# Designing a minibinder against a phage XkdN-like protein

The target was the phage XkdN-like protein from Eubacteriales.

Target sequence: MKKEKTDITVTEGNEMSLINGLLKAADYKNNEVRTIEIKRGGETPLFSFDIRPLTADEVEQARHNATTYMPNPNNPKLPQIAKKSSDADFLAWEIYLATVGEMGNKIWDDKDLKAGLINQGHMVATNVDIIKAVLMSGEIEQVCKALDNISGDNTALFDYAKN

Starting binder: SADAEVGEVFSDNIKDIERIFRPKPRIGRKFMAYAYIAQIINYFAVDPRYADRVERARELLAELKAETDLARQQEIVAQLRDVFNELIELLLQ

This is the structural model for those sequences.
């Protein structure tokens, strides 16, 4: 039976090299930015924006923003009960939090854009309604899939290591 | 009543959990499913009359987190649904 081995080579002690590696790993925002291009059949993008990875806390914030809650009726000191979560709002909040670049996610808060969308007949009440109006539902799904990939939802490396 | 409202909320949570484990689940959505499961467990855990079912639900949650095969994950979710439906029925008595 052939046994796979995983050897690491430890060179002459360089504690700063390990620490630099750990710091570089934590600097995910600068290392994993991706450009999203929305083409809709054109050869050049209709528009584009950049996304960065989300932390687990940021994903939880998106979930919280997309969720309504009720108090625990038996004990109000316990955490609130999540009543309803909107998948569309959750995905849109992920895009909002992940958008980076010169204006960052403020491109989704632009007052002239909001007014224009309202004039087109869109309902724009919350921060993420602009995203939901501008991106088609399939585009939102594809952006969030790309976001999952850069945020470490690619299990190929981890599945190999967990063997 | 409050019990009926909670029961309806948990029934909706269970539907969302099942939807999350359809093909190609995302890590952020799995986290939502685990949060829903934990809140249901924690709601019932404070009362010893539910202890056996709560323990089983905790075991199933641990199995779900450890499982990598989607079809097996869906089987575990179905068992969690059945346990949670029993808990909701007891709540509404």
């Amino acid at each position: 039976m052939k046994k796979e081995k995983t050897d690491i080579t430890v060179t002459e002690g360089n504690e700063m090299s390990l620490i630099n590696g750990l710091l570089k790993a934590a600097d995910y925002k600068n290392n994993e930015v991706r450009t999203i291009e929305i083409k809709r059949g054109g050869e050049t993008p209709l528009f584009s924006f950049d996304i960065r990875p989300l932390t687990a806390d940021e994903v939880e914030q998106a979930r919280h923003n997309a969720t309504t809650y009720m108090p625990n009726p038996n004990n109000p000191k316990l955490p609130q009960i999540a009543k309803k979560s909107s998948d569309a709002d959750f995905l849109a909040w992920e895009i909002y939090l992940a958008t980076v670049g010169e204006m960052g996610n403020k491109i989704w808060d632009d007052k002239d854009l909001k007014a224009g969308l309202i004039n087109q007949g869109h309902m724009v009440a919350t921060n993420v309604d602009i995203i939901k109006a501008v991106l088609m539902s399939g585009e939102i799904e594809q952006v969030c899939k790309a976001l999952d990939n850069i945020s470490g939802d690619n299990t190929a490396l981890f599945d190999y290591a967990k063997n | 009543s409050a019990d009926a409202e909670v029961g309806e909320v948990f029934s909706d949570n269970i539907k969302d959990i099942e939807r999350i484990f359809r093909p190609k689940p995302r890590i952020g959505r799995k986290f939502m499913a685990y949060a829903y499961i934990a809140q249901i467990i924690n709601y019932f855990a404070v009362d010893p009359r539910y202890a056996d079912r709560v323990e089983r639900a905790r075991e199933l949650l641990a199995e779900l987190k450890a499982e990598t095969d989607l079809a097996r994950q869906q089987e575990i979710v179905a068992q969690l649904r059945d346990v949670f439906n029993e808990l909701i029925e007891l709540l509404l008595q």

All structures and binding effects here were computed, and none was tested experimentally.

## Along the target's strands and loop

The first variant combined Asn13Val and Tyr43Met. Binder Asn13 had hydrogen-bonded to the backbone of target Ala82, while Tyr43 lay against the target's Asn72, Pro73 and Ile81 and hydrogen-bonded to Asn74. Predicted binding was reduced, and the starting design remained the incumbent. No reliable pose emerged, perhaps because neither new side chain could supply those hydrogen bonds.

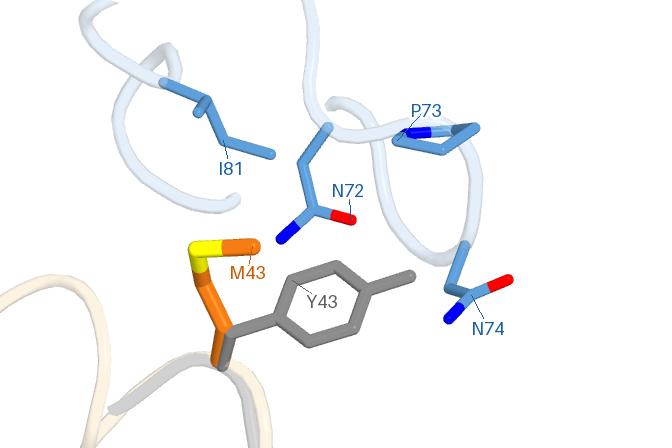
Tyr43Met overlaid on the earlier pose, with the old side chain gray, the new one orange, and target Asn72, Pro73, Asn74 and Ile81 blue. Throughout, dashed lines are the polar contacts of just the one model drawn; a bond that most other predictions lack is treated as absent in the text.

Next came Glu5Lys with Asn13Ser, changing the residue bonded to target Ala82 and a glutamate that touched target Met70 and paired with Lys83. The modelled interaction got weaker, leaving the binder's placement uncertain. Either charge repulsion or serine's shorter reach could have been responsible.

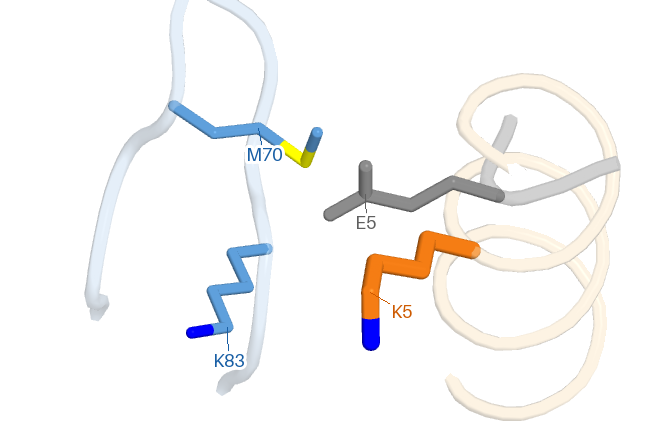
Glu5Lys beside target Met70 and Lys83.

Tyr43Leu, by itself, replaced the ring lying along the target's Asn72 to Asn74 loop. It was computed to be unfavorable, with no dependable pose. Leucine presumably could not replace tyrosine's flat surface and hydrogen bonding.

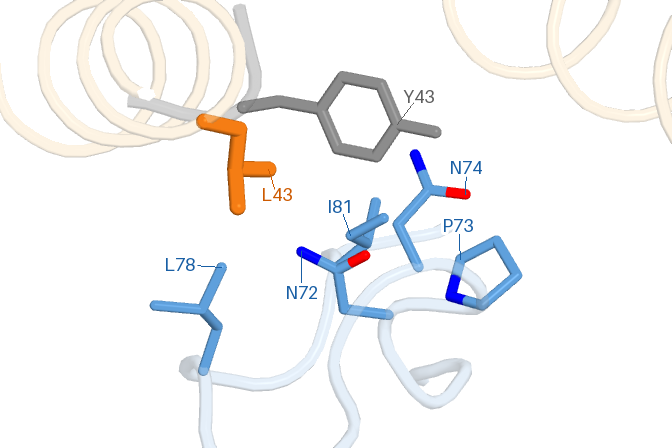
Tyr43Leu overlaid on the earlier pose, near target Pro73, Asn74 and Ile81.

## The binder's loop and the start of helix 2

Lys24Pro altered a binder loop residue that had no lasting target contact. The predicted effect was positive, and this variant became the incumbent. Proline made no steady contact either, but binder Arg29 gained a salt bridge to target Glu141. A stiffer loop may have helped position the neighboring helix.

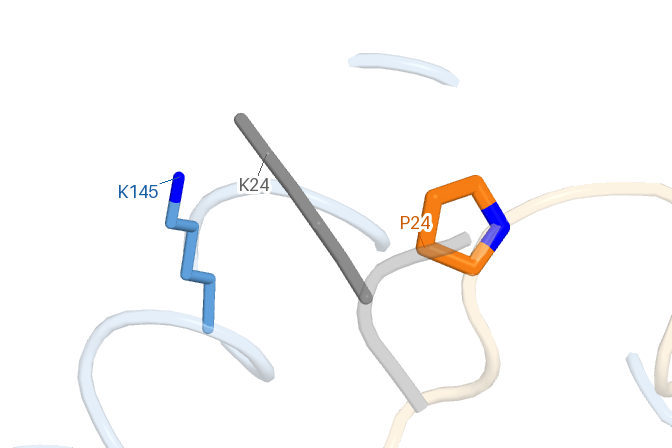
Lys24Pro with target Lys145.

Gly28Pro and Met32Ile were then made together. Binder Gly28 had grazed target Phe90, and Met32 had rested on the target's Arg63, Ser85 and Phe90. The modelled interface deteriorated sharply, and the binder could not be placed reliably. Proline may have strained or crowded the start of the helix, although this variant could not separate the two substitutions.

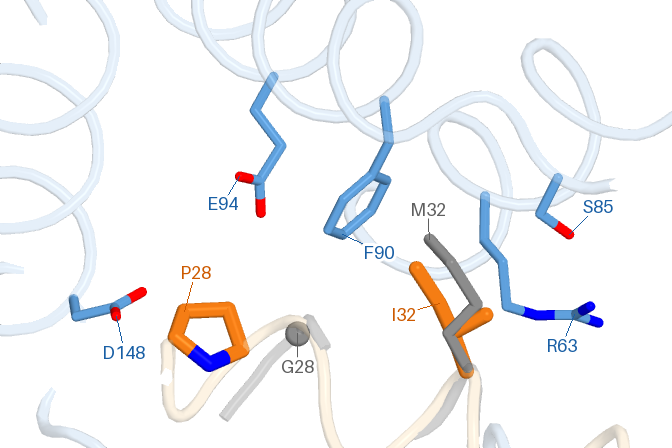
Gly28Pro and Met32Ile overlaid on the earlier pose, near target Arg63, Ser85 and Phe90.

## The contact faces of helices 1 and 2

Glu5Ile replaced a glutamate that, in the incumbent, leaned on target Met70. Predicted binding was reduced. Isoleucine kept that contact and binder Asp3 gained a hydrogen bond to target Asn74, but packing elsewhere against target Arg63 and Asn72 was lost. An acidic side chain may have better suited the neighborhood of target Lys83.

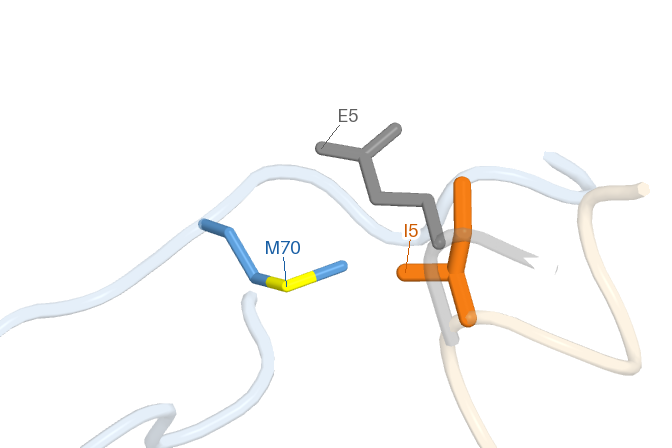
Glu5Ile next to target Met70.

Arg29Glu, paired with Ala33Leu, reversed a charge that had bridged to target Asp87 and Glu141; binder Ala33 had no regular partner. The pair was computed to be unfavorable. Glu29 sat near the like charge of target Asp87, Leu33 found no steady contact, and the binder shifted, making new contacts but parting its Met32 from target Phe90. Repulsion was a plausible cause.

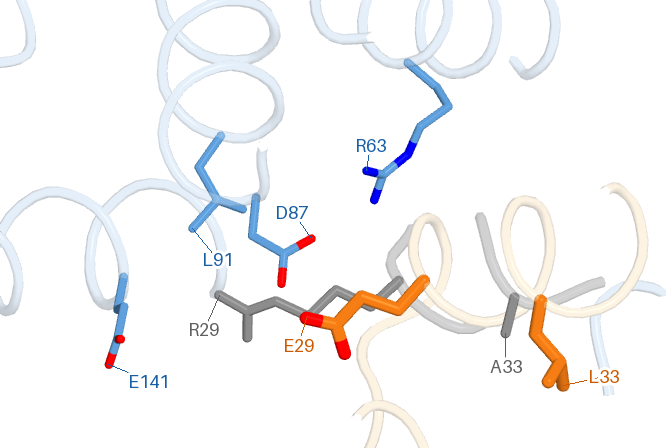
Arg29Glu and Ala33Leu with target Arg63, Asp87, Leu91 and Glu141.

Phe10Val shortened a side chain that only brushed target Ile81. The modelled interaction got much weaker, with no trustworthy pose. So light a contact did not explain the loss; the ring may have supported the binder's own fold.

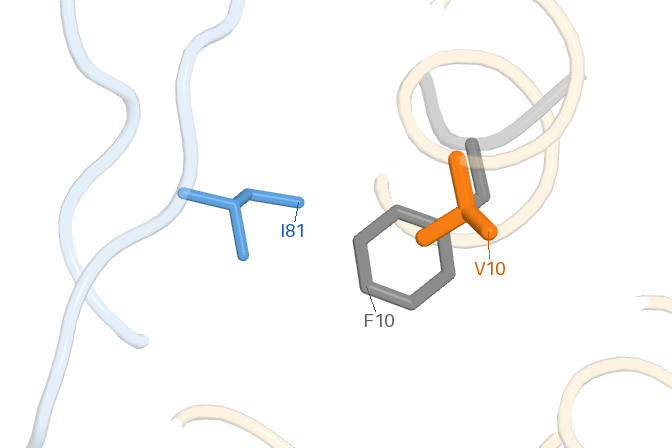
Phe10Val near target Ile81.

Gln39Ser trimmed a residue that touched target Ile81 and Ala82 and hydrogen-bonded to the latter's backbone. The modelled interface improved, and the substitution was carried forward. Serine kept the bond and the packing at Ala82, while binder Phe10 and Val46 settled against target Ile81 and Leu78, respectively. The smaller side chain probably allowed a closer fit, despite contacts lost at target Lys83 and Arg63.

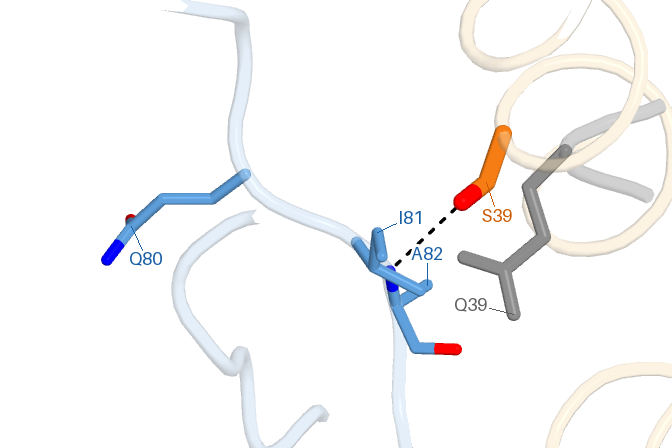
Gln39Ser alongside target Gln80, Ile81 and Ala82.

## Around target Asp87 and Phe90

Lys30His changed a binder residue with no persistent partner on the target. The predicted effect was negative. Histidine found no partner either, and neighboring Phe31 came away from target Glu60, suggesting an indirect effect that the contacts left largely unexplained.

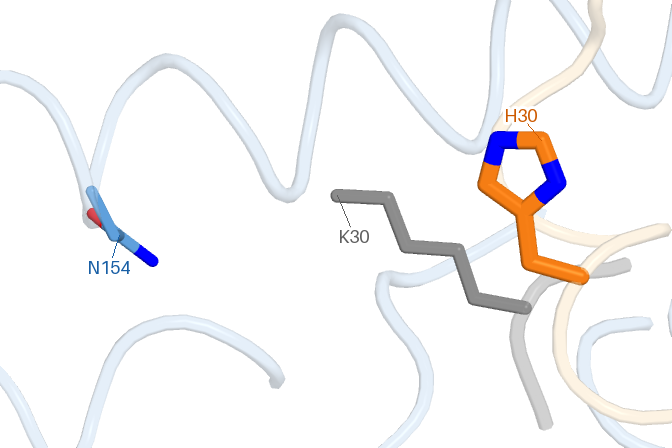
Lys30His with target Asn154.

Arg29Gly removed the side chain that paired with target Asp87 and Glu141. Predicted binding was reduced. Glycine scarcely reached Asp87, and binder Phe31 again left target Glu60, although contact with target Arg63 returned. The missing salt bridges likely mattered, and glycine may also have loosened the helix.

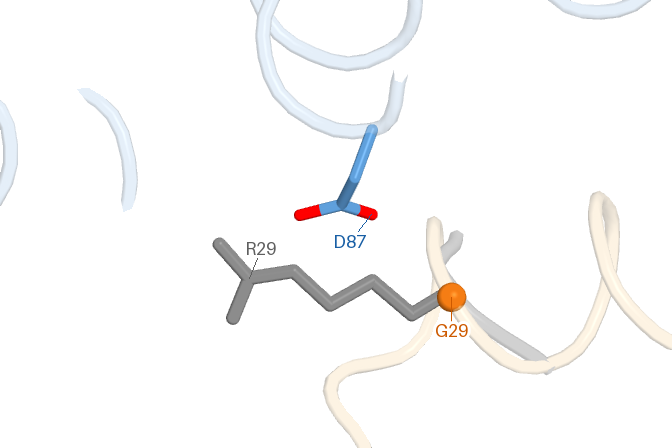
Arg29Gly near target Asp87, with the old binder overlaid on the new pose.

Met32Tyr put an aromatic ring where methionine had nestled against target Ser85, Asp87 and Phe90. This was computed to be strongly unfavorable, and no convincing pose was found. The site may have been too tight for tyrosine.

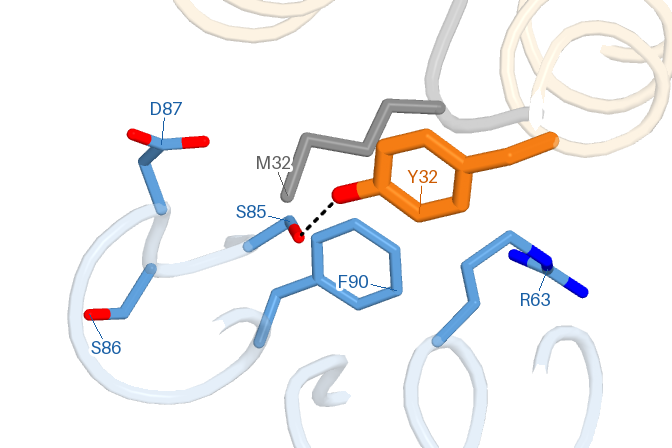
Met32Tyr among target Arg63, Ser85, Asp87 and Phe90.

## The target's loop and helical face

Val6Tyr and Arg26Tyr arrived together. Binder Val6 had touched target Pro73, while Arg26 formed salt bridges with the target's Glu94 and Asp148 and lay against Cys144. The modelled interaction got stronger, and both tyrosines entered the incumbent.

Tyr6 spread over target Met70, Pro73 and Ile81 and hydrogen-bonded to the Pro71 backbone. Tyr26 covered target Leu91, Glu94, Cys144 and Asp148, with hydrogen bonds to Glu94 and the Cys144 backbone. Broader packing with polar anchoring apparently outweighed the losses, including binder Tyr43's bond to target Asn74, though neither substitution could be credited alone.

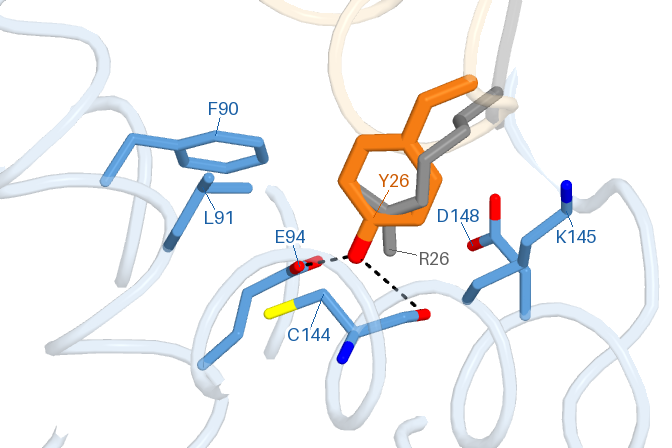
Arg26Tyr amid target Leu91, Glu94, Cys144 and Asp148.

Tyr6Leu and Tyr34Thr replaced the ring over target Met70, Pro73 and Ile81 and another resting on target Thr155 and Tyr160. Predicted binding was greatly reduced, and the pose became uncertain. Lost aromatic packing at either site could have accounted for it.

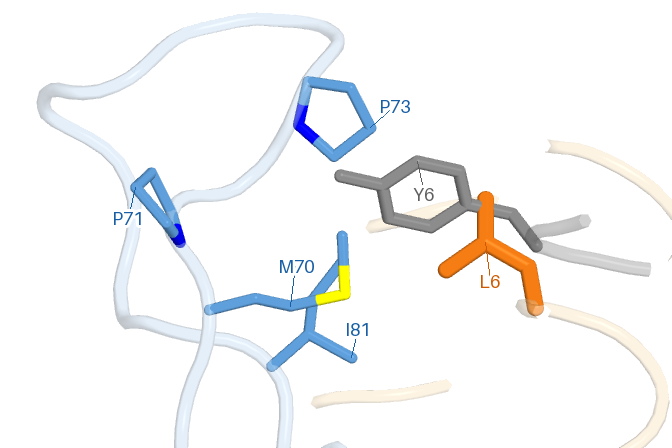
Tyr6Leu beside target Met70, Pro71, Pro73 and Ile81.

## Helix 2 against the target's helices

Arg29Val exchanged the arginine bridging target Asp87 and Glu141 for a small hydrophobic residue. The modelled interface deteriorated. Valine touched target Phe90 and binder Arg19 paired with Asp87, but packing on target Ala56, Glu60 and Glu94 was lost. As with glutamate and glycine, the likely problem was the absence of a long, positive side chain.

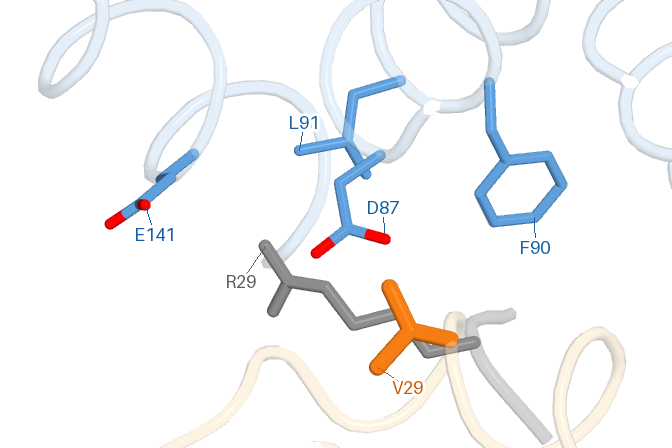
Arg29Val with target Asp87, Phe90, Leu91 and Glu141.

Met32Ile, now alone, replaced a methionine contacting target Arg63, Ser85, Asp87 and Phe90. Predicted binding was improved, and the substitution was kept. Isoleucine held on to Arg63, Ser85 and Phe90, while binder Ser39 regained packing on target Ala82. A compact, less flexible side chain may have fitted better. This pointed to Gly28Pro as the trouble in the earlier pairing, although the surrounding sequence had since changed.

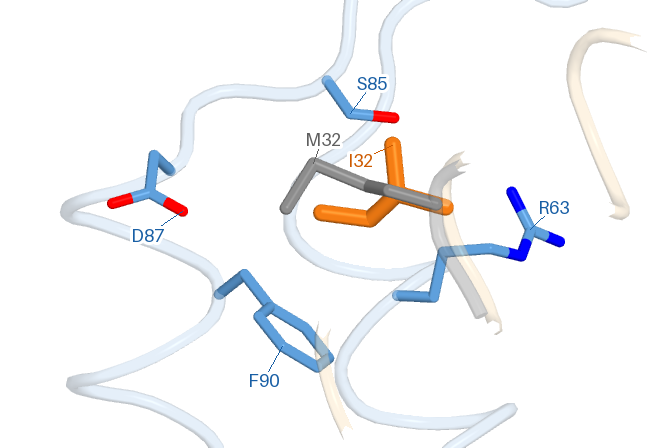
Met32Ile among target Arg63, Ser85, Asp87 and Phe90.

## The interface as a whole

The best design carried Val6Tyr, Lys24Pro, Arg26Tyr, Met32Ile and Gln39Ser, and its predicted binding was greatly improved over the start.

Final binder: SADAEYGEVFSDNIKDIERIFRPPPYIGRKFIAYAYIASIINYFAVDPRYADRVERARELLAELKAETDLARQQEIVAQLRDVFNELIELLLQ

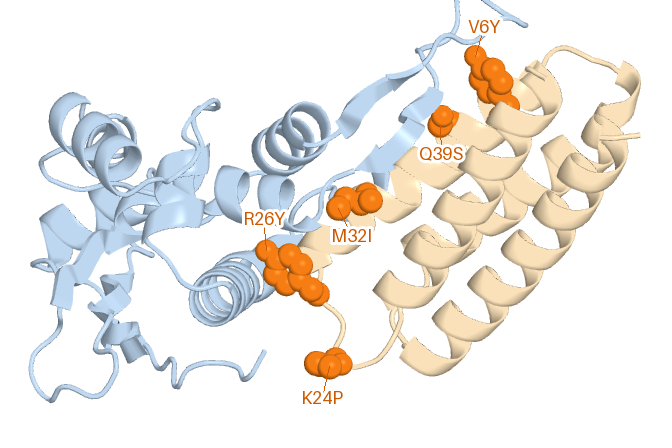
The final complex, with the target pale blue, the binder pale orange and the substituted side chains as orange spheres.

Along the target's Met70 to Ala82 stretch, the predictions favored aromatic residues at binder positions 6, 10 and 43, with Asn13 and a small Ser39 hydrogen-bonding to the target backbone. Against the target's helices, they favored designs with tyrosine at binder position 26, arginine at 29 to meet the acidic side chains, and a compact hydrophobic residue at 32. Binder Phe31 added broad packing, and proline suited the loop at 24.

The changes to avoid, by these predictions, were removing the positive charge at 29, placing a bulky ring at 32, trading the aromatic residues for aliphatic ones and, probably, putting proline at 28. They also favored leaving binder Glu5 and Lys30 in place.